Client: Which surface does the binder cover on my target, a DUF1064 domain-containing protein from a marine sediment metagenome?

Consultant: A largely hydrophobic patch of strands and neighbouring loops. Every structure and binding outcome here is a computer prediction, not a measurement.

Client: The target is: MNGKKKYRNTPTYYNGLRFDSKAEGARAQELDMQKHVGAILFWLPQVTFRLGCAENKYRVDFLVVTKEGVRAEDVKGMETAKFKRDKKLWKAYGPCDLWIVRRQAKGWKMDIVEPSNTGQA

My starting binder is: MSEKMKQLFKEVYKTLKKLIEKAIEEKDYKKVKEYLEILKTVAELFPESKEFAKEVIKEVEESLKK

In silico complex, binder last:
Amino acid sequence: MNGKKKYRNTPTYYNGLRFDSKAEGARAQELDMQKHVGAILFWLPQVTFRLGCAENKYRVDFLVVTKEGVRAEDVKGMETAKFKRDKKLWKAYGPCDLWIVRRQAKGWKMDIVEPSNTGQA
Amino acid sequence: MSEKMKQLFKEVYKTLKKLIEKAIEEKDYKKVKEYLEILKTVAELFPESKEFAKEVIKEVEESLKK
């Protein structure tokens, strides 16, 4: 029987919300600090988008709202076949930029997926 | 508003509704208030999105009155 700990994920809790990893929880704390100092207006956890058709669902870890606009964030981003497909779908159909956020020893590294909606808007 | 922006705000309001409903279920009325303030902020900052919030605002307010 495959146990729940096969992948060694440790749930993390922050502000009454459950996150699937310590990195996601740490990012939520980082975003709350950014909200406190006014760098962002607010954020929402676990927003699901339909990319192209109803069957292509993609849940981002965070949706972040600023005075300049809206971005999505996904913490981690192992380069699996599913993730590579989801990036292509986001690029074609995403409503805003998607930041692929990876925790570093000090701080965060972001890789930005810009959707091709500049010609479709 | 573009179709992609319409989709974005539909998902924002849908997510806010889910968060508010969960907070009501858990009787966490501090979070209910926080999420309602966010919902109103989105509507104020992005007035063209208000049409997508209409049913969500009505349903949440009715749930809070009972």
């Amino acid at each position: 029987m495959n146990g729940k700990k096969k992948y060694r994920n440790t749930p993390t809790y922050y502000n009454g919300l459950r996150f699937d990893s310590k990195a996601e929880g740490a990012r939520a704390q980082e975003l709350d600090m950014q909200k406190h100092v006014g760098a962002i207006l607010f954020w929402l956890p676990q927003v699901t988008f339909r990319l192209g058709c109803a069957e292509n669902k993609y849940r981002v870890d965070f949706l972040v709202v600023t005075k300049e606009g809206v971005r999505a964030e996904d913490v981690k981003g192992m380069e699996t076949a599913k993730f590579k497909r989801d990036k292509k779908l986001w690029k074609a159909y995403g409503p805003c930029d998607l930041w692929i956020v990876r925790r570093q020893a000090k701080g965060w590294k972001m890789d930005i997926v810009e959707p091709s909606n500049t010609g479709q808007a | 508003m573009s179709e992609k922006m319409k989709q974005l705000f539909k998902e924002v309001y849908k997510t806010l509704k889910k968060l508010i409903e969960k907070a009501i279920e858990e009787k966490d009325y501090k979070k209910v208030k926080e999420y309602l303030e966010i919902l109103k902020t989105v509507a104020e900052l992005f007035p063209e999105s208000k049409e997508f919030a209409k049913e969500v605002i009505k349903e949440v307010e009715e749930s809070l009155k009972k």

Are binder mutations Lys4 to Tyr, Met5 to Leu and Thr41 to Asn bad news?

Consultant: Yes, predicted binding falls. Originally, Lys4 in the first helix rests on target Pro95, while Met5 and Thr41 graze the target. The new design has no reliable placement, so its contacts cannot identify a culprit.

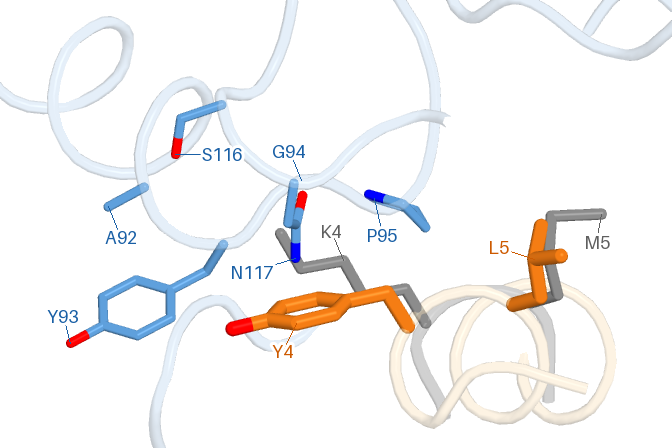
Lys4 to Tyr and Met5 to Leu near target Pro95, with old side chains gray, new ones orange and target residues blue. Each close-up shows one of several predicted models, with close polar atoms joined by dashes; the text follows the consensus of the predictions, so the two can differ.

Client: With Ser2 to Asp, Met5 to Asp and Gln7 to Leu, would binding stay the same?

Consultant: No, it is predicted to decrease. Leucine cannot make Gln7's side-chain hydrogen bond to the target's Arg50 backbone, but with three mutations and an uncertain pose, the cause stays open.

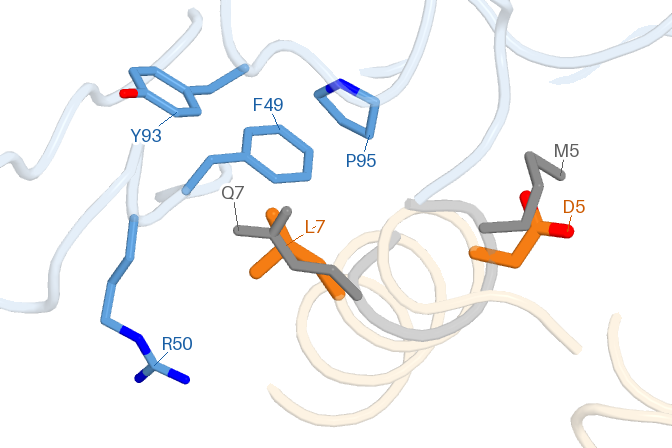
Gln7 to Leu and Met5 to Asp near target Phe49, Arg50 and Pro95.

Client: Should Lys14 to Arg, Leu16 to Phe and Leu45 to Ile be avoided?

Consultant: Together, yes; modelled binding drops. Of these, only Leu16 sits firmly on the target, against its Leu44. Phenylalanine might crowd that spot, though no dependable pose emerges.

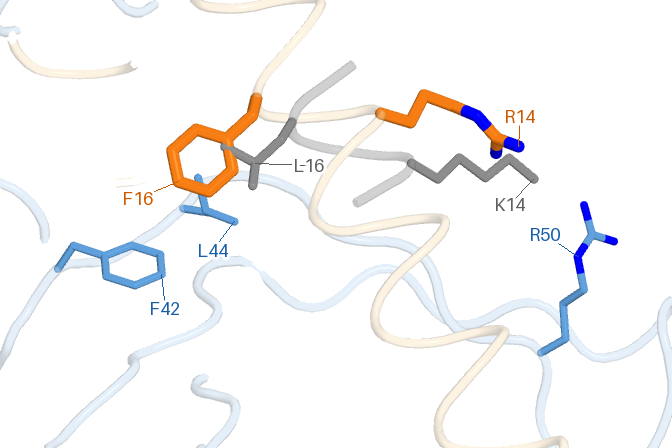
Leu16 to Phe and Lys14 to Arg, with target Phe42, Leu44 and Arg50.

Client: Is Ile38 to Asp bad news?

Consultant: No, predicted binding improves greatly, making this the running best. This second-helix position still touches target Phe42, while binder Gln7, Glu11 and Val12 gain contacts with target Phe49, Val47 and Leu44, respectively. The negative charge may suit nearby target Lys35.

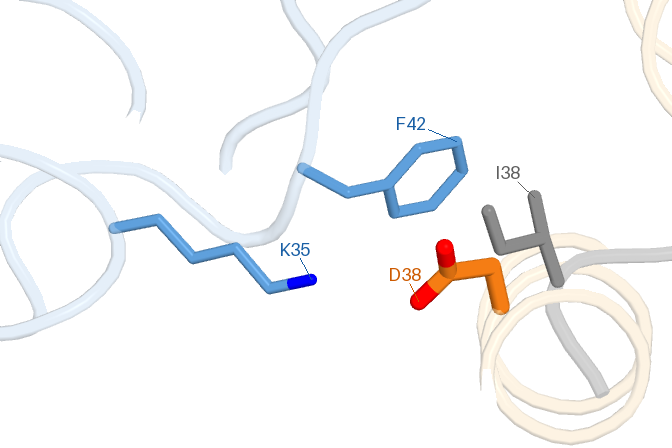
Ile38 to Asp beside target Lys35 and Phe42.

Client: If Thr15 to Leu were the only difference from the running best, would binding hold?

Consultant: No, the predicted decrease is large. Both residues touch target Leu44 and Val47, but the binder shifts, and its Lys4 loses target Tyr93 and Pro95. Leucine may be too bulky here.

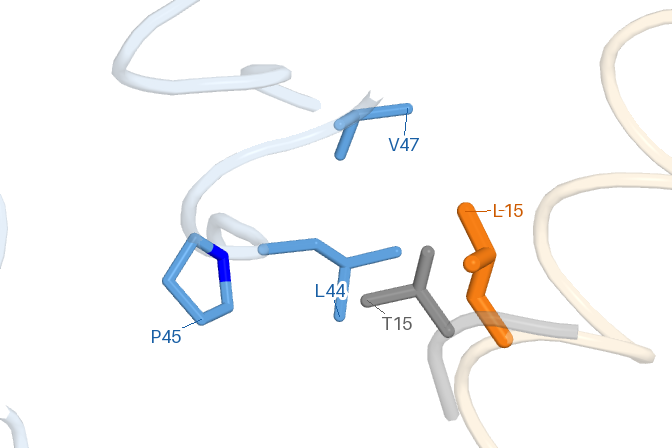
Thr15 to Leu near target Leu44, Pro45 and Val47.

Client: Should Gln7 to Leu alone be avoided?

Consultant: Not necessarily; it is predicted to be about neutral, and the running best stays. The bond to target Arg50 goes and contact with target Phe49 fades, but binder Ser2 and Lys4 gain backbone partners in target Thr118 and Gly94, perhaps compensating.

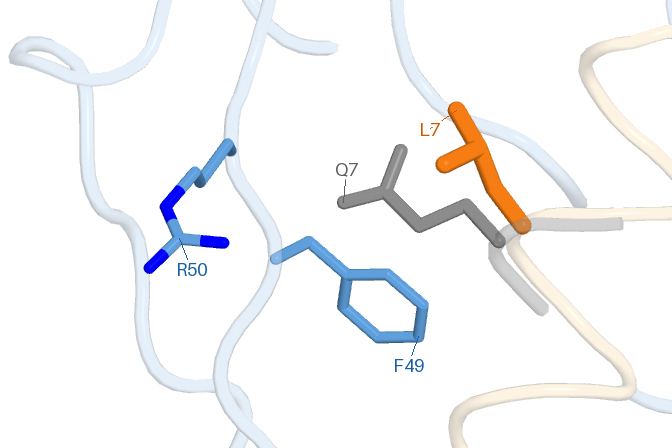
Gln7 to Leu beside target Phe49 and Arg50.

Client: Are Lys4 to Asp, Asp38 to Ile and Phe46 to His bad news?

Consultant: Yes, computed binding is far worse, with no trustworthy pose. This design undoes the helpful Asp38, reverses the charge beside target Tyr93 and Pro95, and alters the loop residue on target Gly69. Any could contribute.

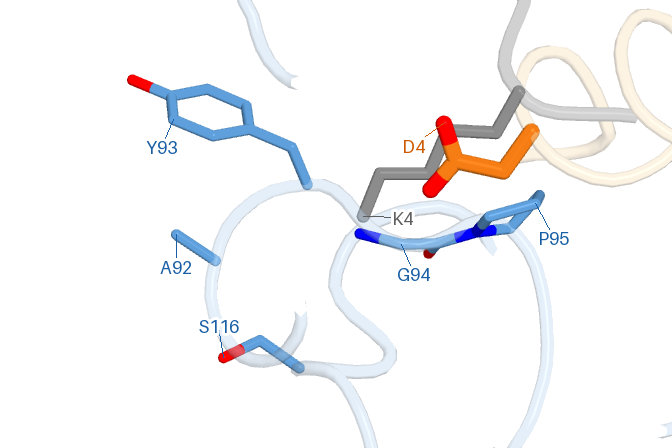
Lys4 to Asp, laid onto the earlier design's pose, near target Ala92 through Pro95.

Client: Would Lys31 to Leu leave binding unchanged?

Consultant: No, it is expected to decrease. Lys31, on the second helix, hydrogen-bonds to the target's Asn15 backbone. Leucine has no side-chain donor and only brushes that residue, which probably explains the loss.

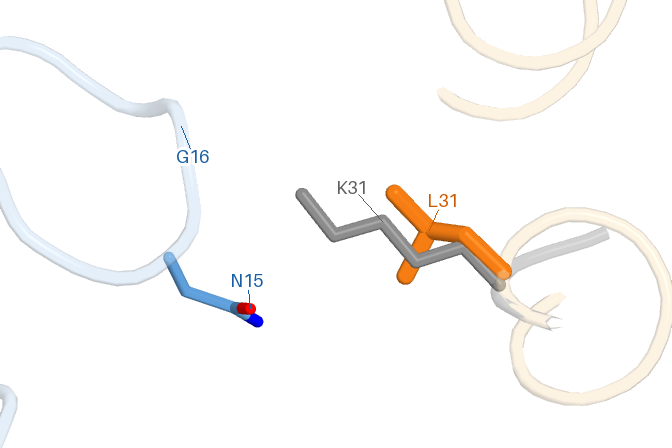
Lys31 to Leu near target Asn15 and Gly16.

Client: Should I avoid Glu11 to Ser, Leu16 to Tyr and Lys22 to Asp?

Consultant: Yes, predicted binding drops sharply. Ser11 trades contact with target Val47 and Phe49 for a backbone bond to target Thr48. Tyr16 keeps target Leu44 but loses Phe42, and Asp22 lacks lysine's bond to target Gly16. These effects cannot be separated.

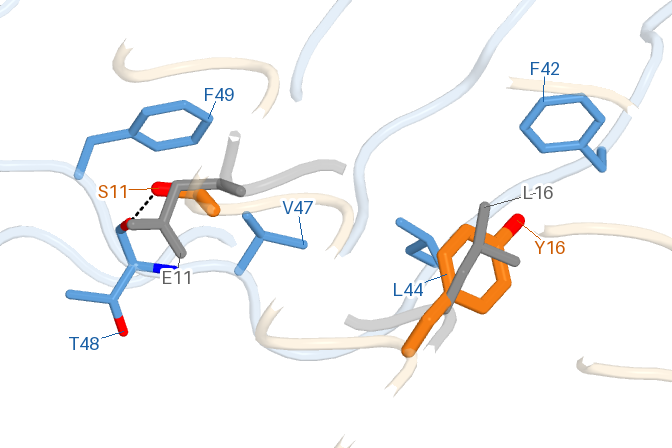
Glu11 to Ser and Leu16 to Tyr, with target Phe42, Leu44, Val47 and Phe49.

Client: Is Glu11 to Asp bad news?

Consultant: Yes, the modelled loss is large. Aspartate keeps the charge but is one carbon shorter and scarcely reaches target Val47 and Phe49. Binder Gln7 also loses target Phe49 and Arg50. Side-chain length seems to matter here.

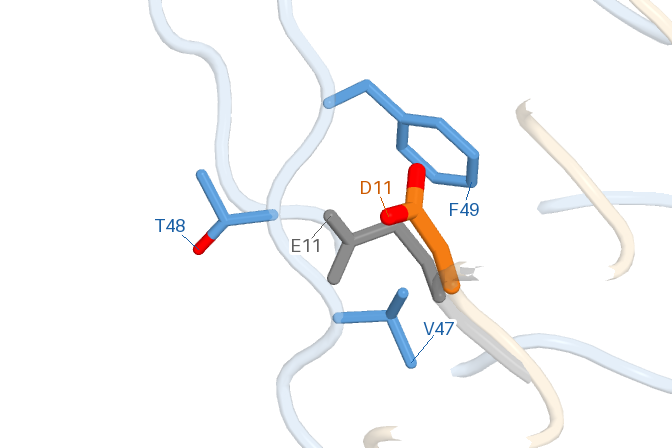
Glu11 to Asp beside target Val47, Thr48 and Phe49.

Client: Would binding hold with Gln7 to Asn, Val12 to Ala and Lys40 to Gln?

Consultant: No, it declines in the prediction. Asn7 loses target Phe49 and Arg50, Ala12 only skims target Leu44, and position 40 has no lasting contact either way. Shortening two interface side chains plausibly loosens the first helix.

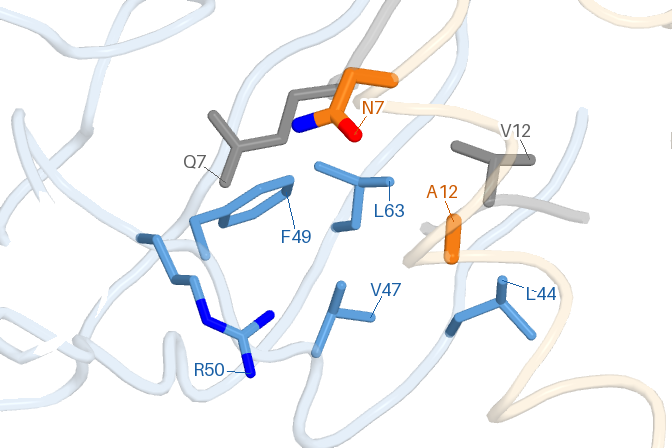
Val12 to Ala and Gln7 to Asn, with target Leu44, Phe49 and Arg50.

Client: Should Leu19 to Asn, Thr41 to Ile and Leu45 to Ala be avoided?

Consultant: No, they boost predicted binding and join Asp38 in the new running best. Ile41 packs against target Leu41 and Phe42, where threonine hardly touched, while Asn19 eases off target Pro45 and Ala45 leaves target Lys67. Binder Ser2 and Lys4 gain bonds to target Thr118 and Gly94. Isoleucine suits its hydrophobic neighbours, but no single mutation can take the credit.

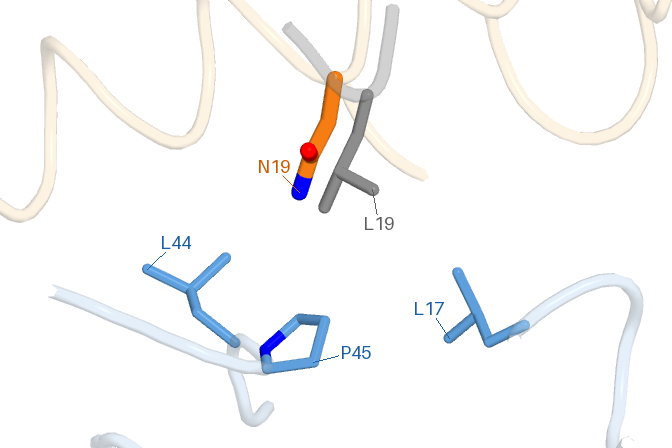
Leu19 to Asn near target Leu17, Leu44 and Pro45.

Client: Is Lys4 to Arg bad news?

Consultant: Yes, computed binding weakens. Lys4 now hydrogen-bonds to the backbones of target Ala92, Gly94 and Ser116, and lies against Tyr93, Pro95 and Thr118. Arginine retains just Gly94 and Pro95, suggesting its broad, flat tip fits less well than lysine's compact one.

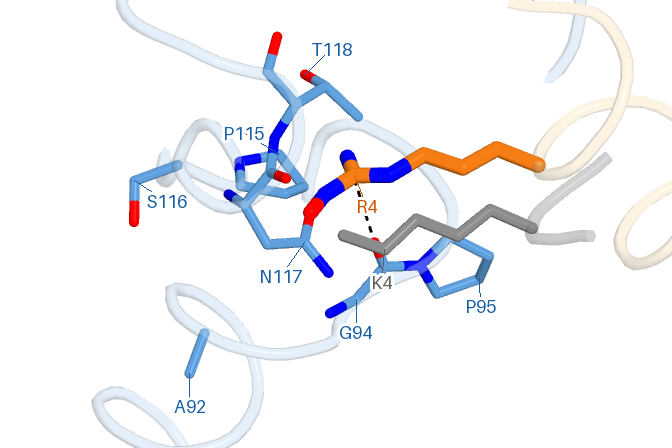
Lys4 to Arg near target Ala92, Gly94, Pro95 and Ser116.

Client: Would Lys4 to Gly leave binding the same?

Consultant: No, a decrease is predicted. Without a side chain, the position loses those hydrogen bonds and merely grazes target Pro95. Glycine may also destabilize the helix.

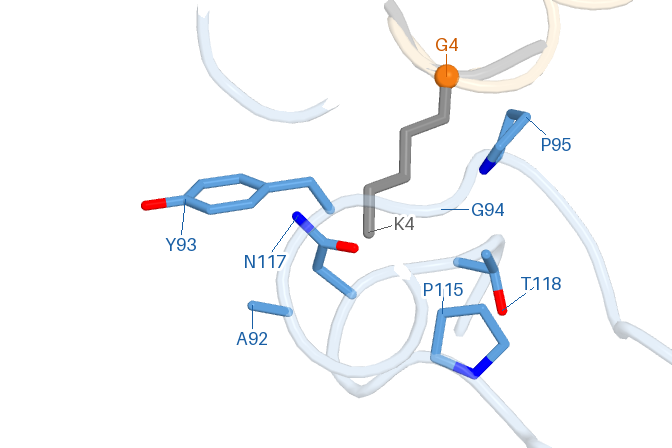
Lys4 to Gly near target Ala92 through Pro95.

Client: Should Lys10 to Thr be avoided?

Consultant: Not necessarily; modelled binding is about level, so the running best stands. Neither residue makes lasting contact with the target, which probably explains the tolerance.

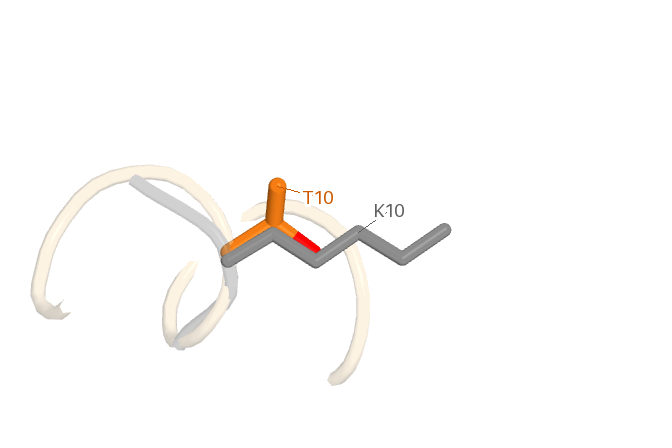
Lys10 to Thr, with no target residue close enough to draw.

Client: Are Lys4 to Ser, Ile41 to Tyr and Phe46 to His bad news?

Consultant: Yes, predicted binding slips. Ser4 keeps only target Pro95, and Tyr41 holds target Leu41 but loses Phe42, although His46 adds a backbone bond to target Thr66. Losing Lys4 is a likely contributor, given the single mutations there.

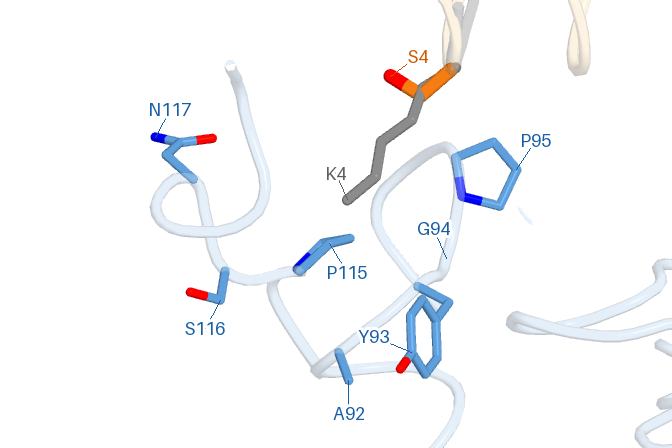
Lys4 to Ser near target Ala92 through Pro95 and Ser116.

Client: With Met5 to Ser, Leu8 to Tyr and Lys31 to Arg, would binding hold?

Consultant: No, it is expected to fall. Leu8 nestles among target Phe49, Leu63, Val70, Pro95 and Cys96; the larger, more polar tyrosine loses Phe49 and Leu63. Ser5 loses target Gly119, while Arg31 keeps the bond to target Asn15. Poor fit at position 8 is plausible but unproven.

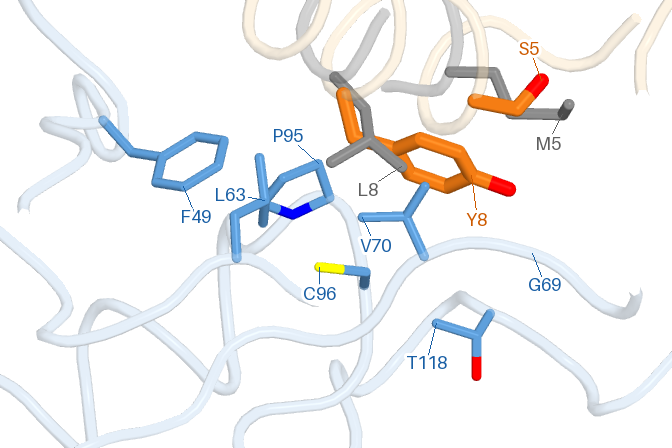
Leu8 to Tyr and Met5 to Ser, with target Phe49, Leu63, Val70 and Pro95.

Client: Which design is best overall?

Consultant: The one combining Leu19 to Asn, Ile38 to Asp, Thr41 to Ile and Leu45 to Ala, predicted to bind far better than the start, with a confidently modelled interface: MSEKMKQLFKEVYKTLKKNIEKAIEEKDYKKVKEYLEDLKIVAEAFPESKEFAKEVIKEVEESLKK

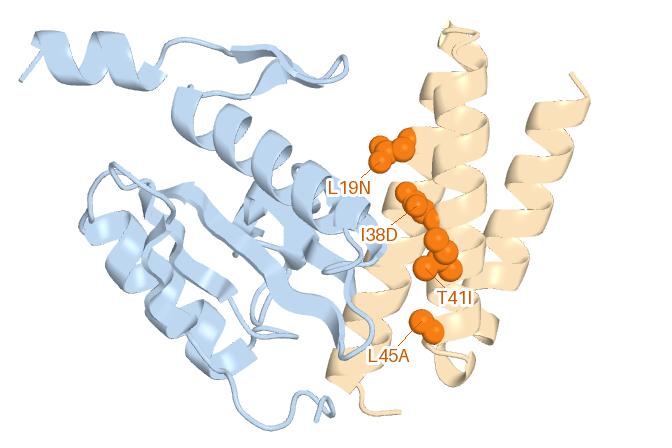
The final complex, with the target pale blue, the binder pale orange and side chains differing from the start as orange spheres.

Client: So what does this target want from a binder?

Consultant: On the binder's first helix, the predictions favor lysine at 4 for bonding to the target's backbone, a long glutamate at 11 across target Val47 and Phe49, and modestly sized threonine at 15. Hydrophobic Leu8, Val12 and Leu16 cover the strands, though each is changed only alongside other mutations.

On the second helix, they favor a hydrogen-bond donor at 31 and aspartate at 38, which, like binder Glu34, forms a salt bridge with target Lys35 in the final model. Binder Ile41 and Val42 supply hydrophobic contact with target Phe42.

Positions 7 and 10 tolerate some change. The predictions argue against replacing Lys4, even with arginine, shortening Glu11, or putting leucine at 15 or 31.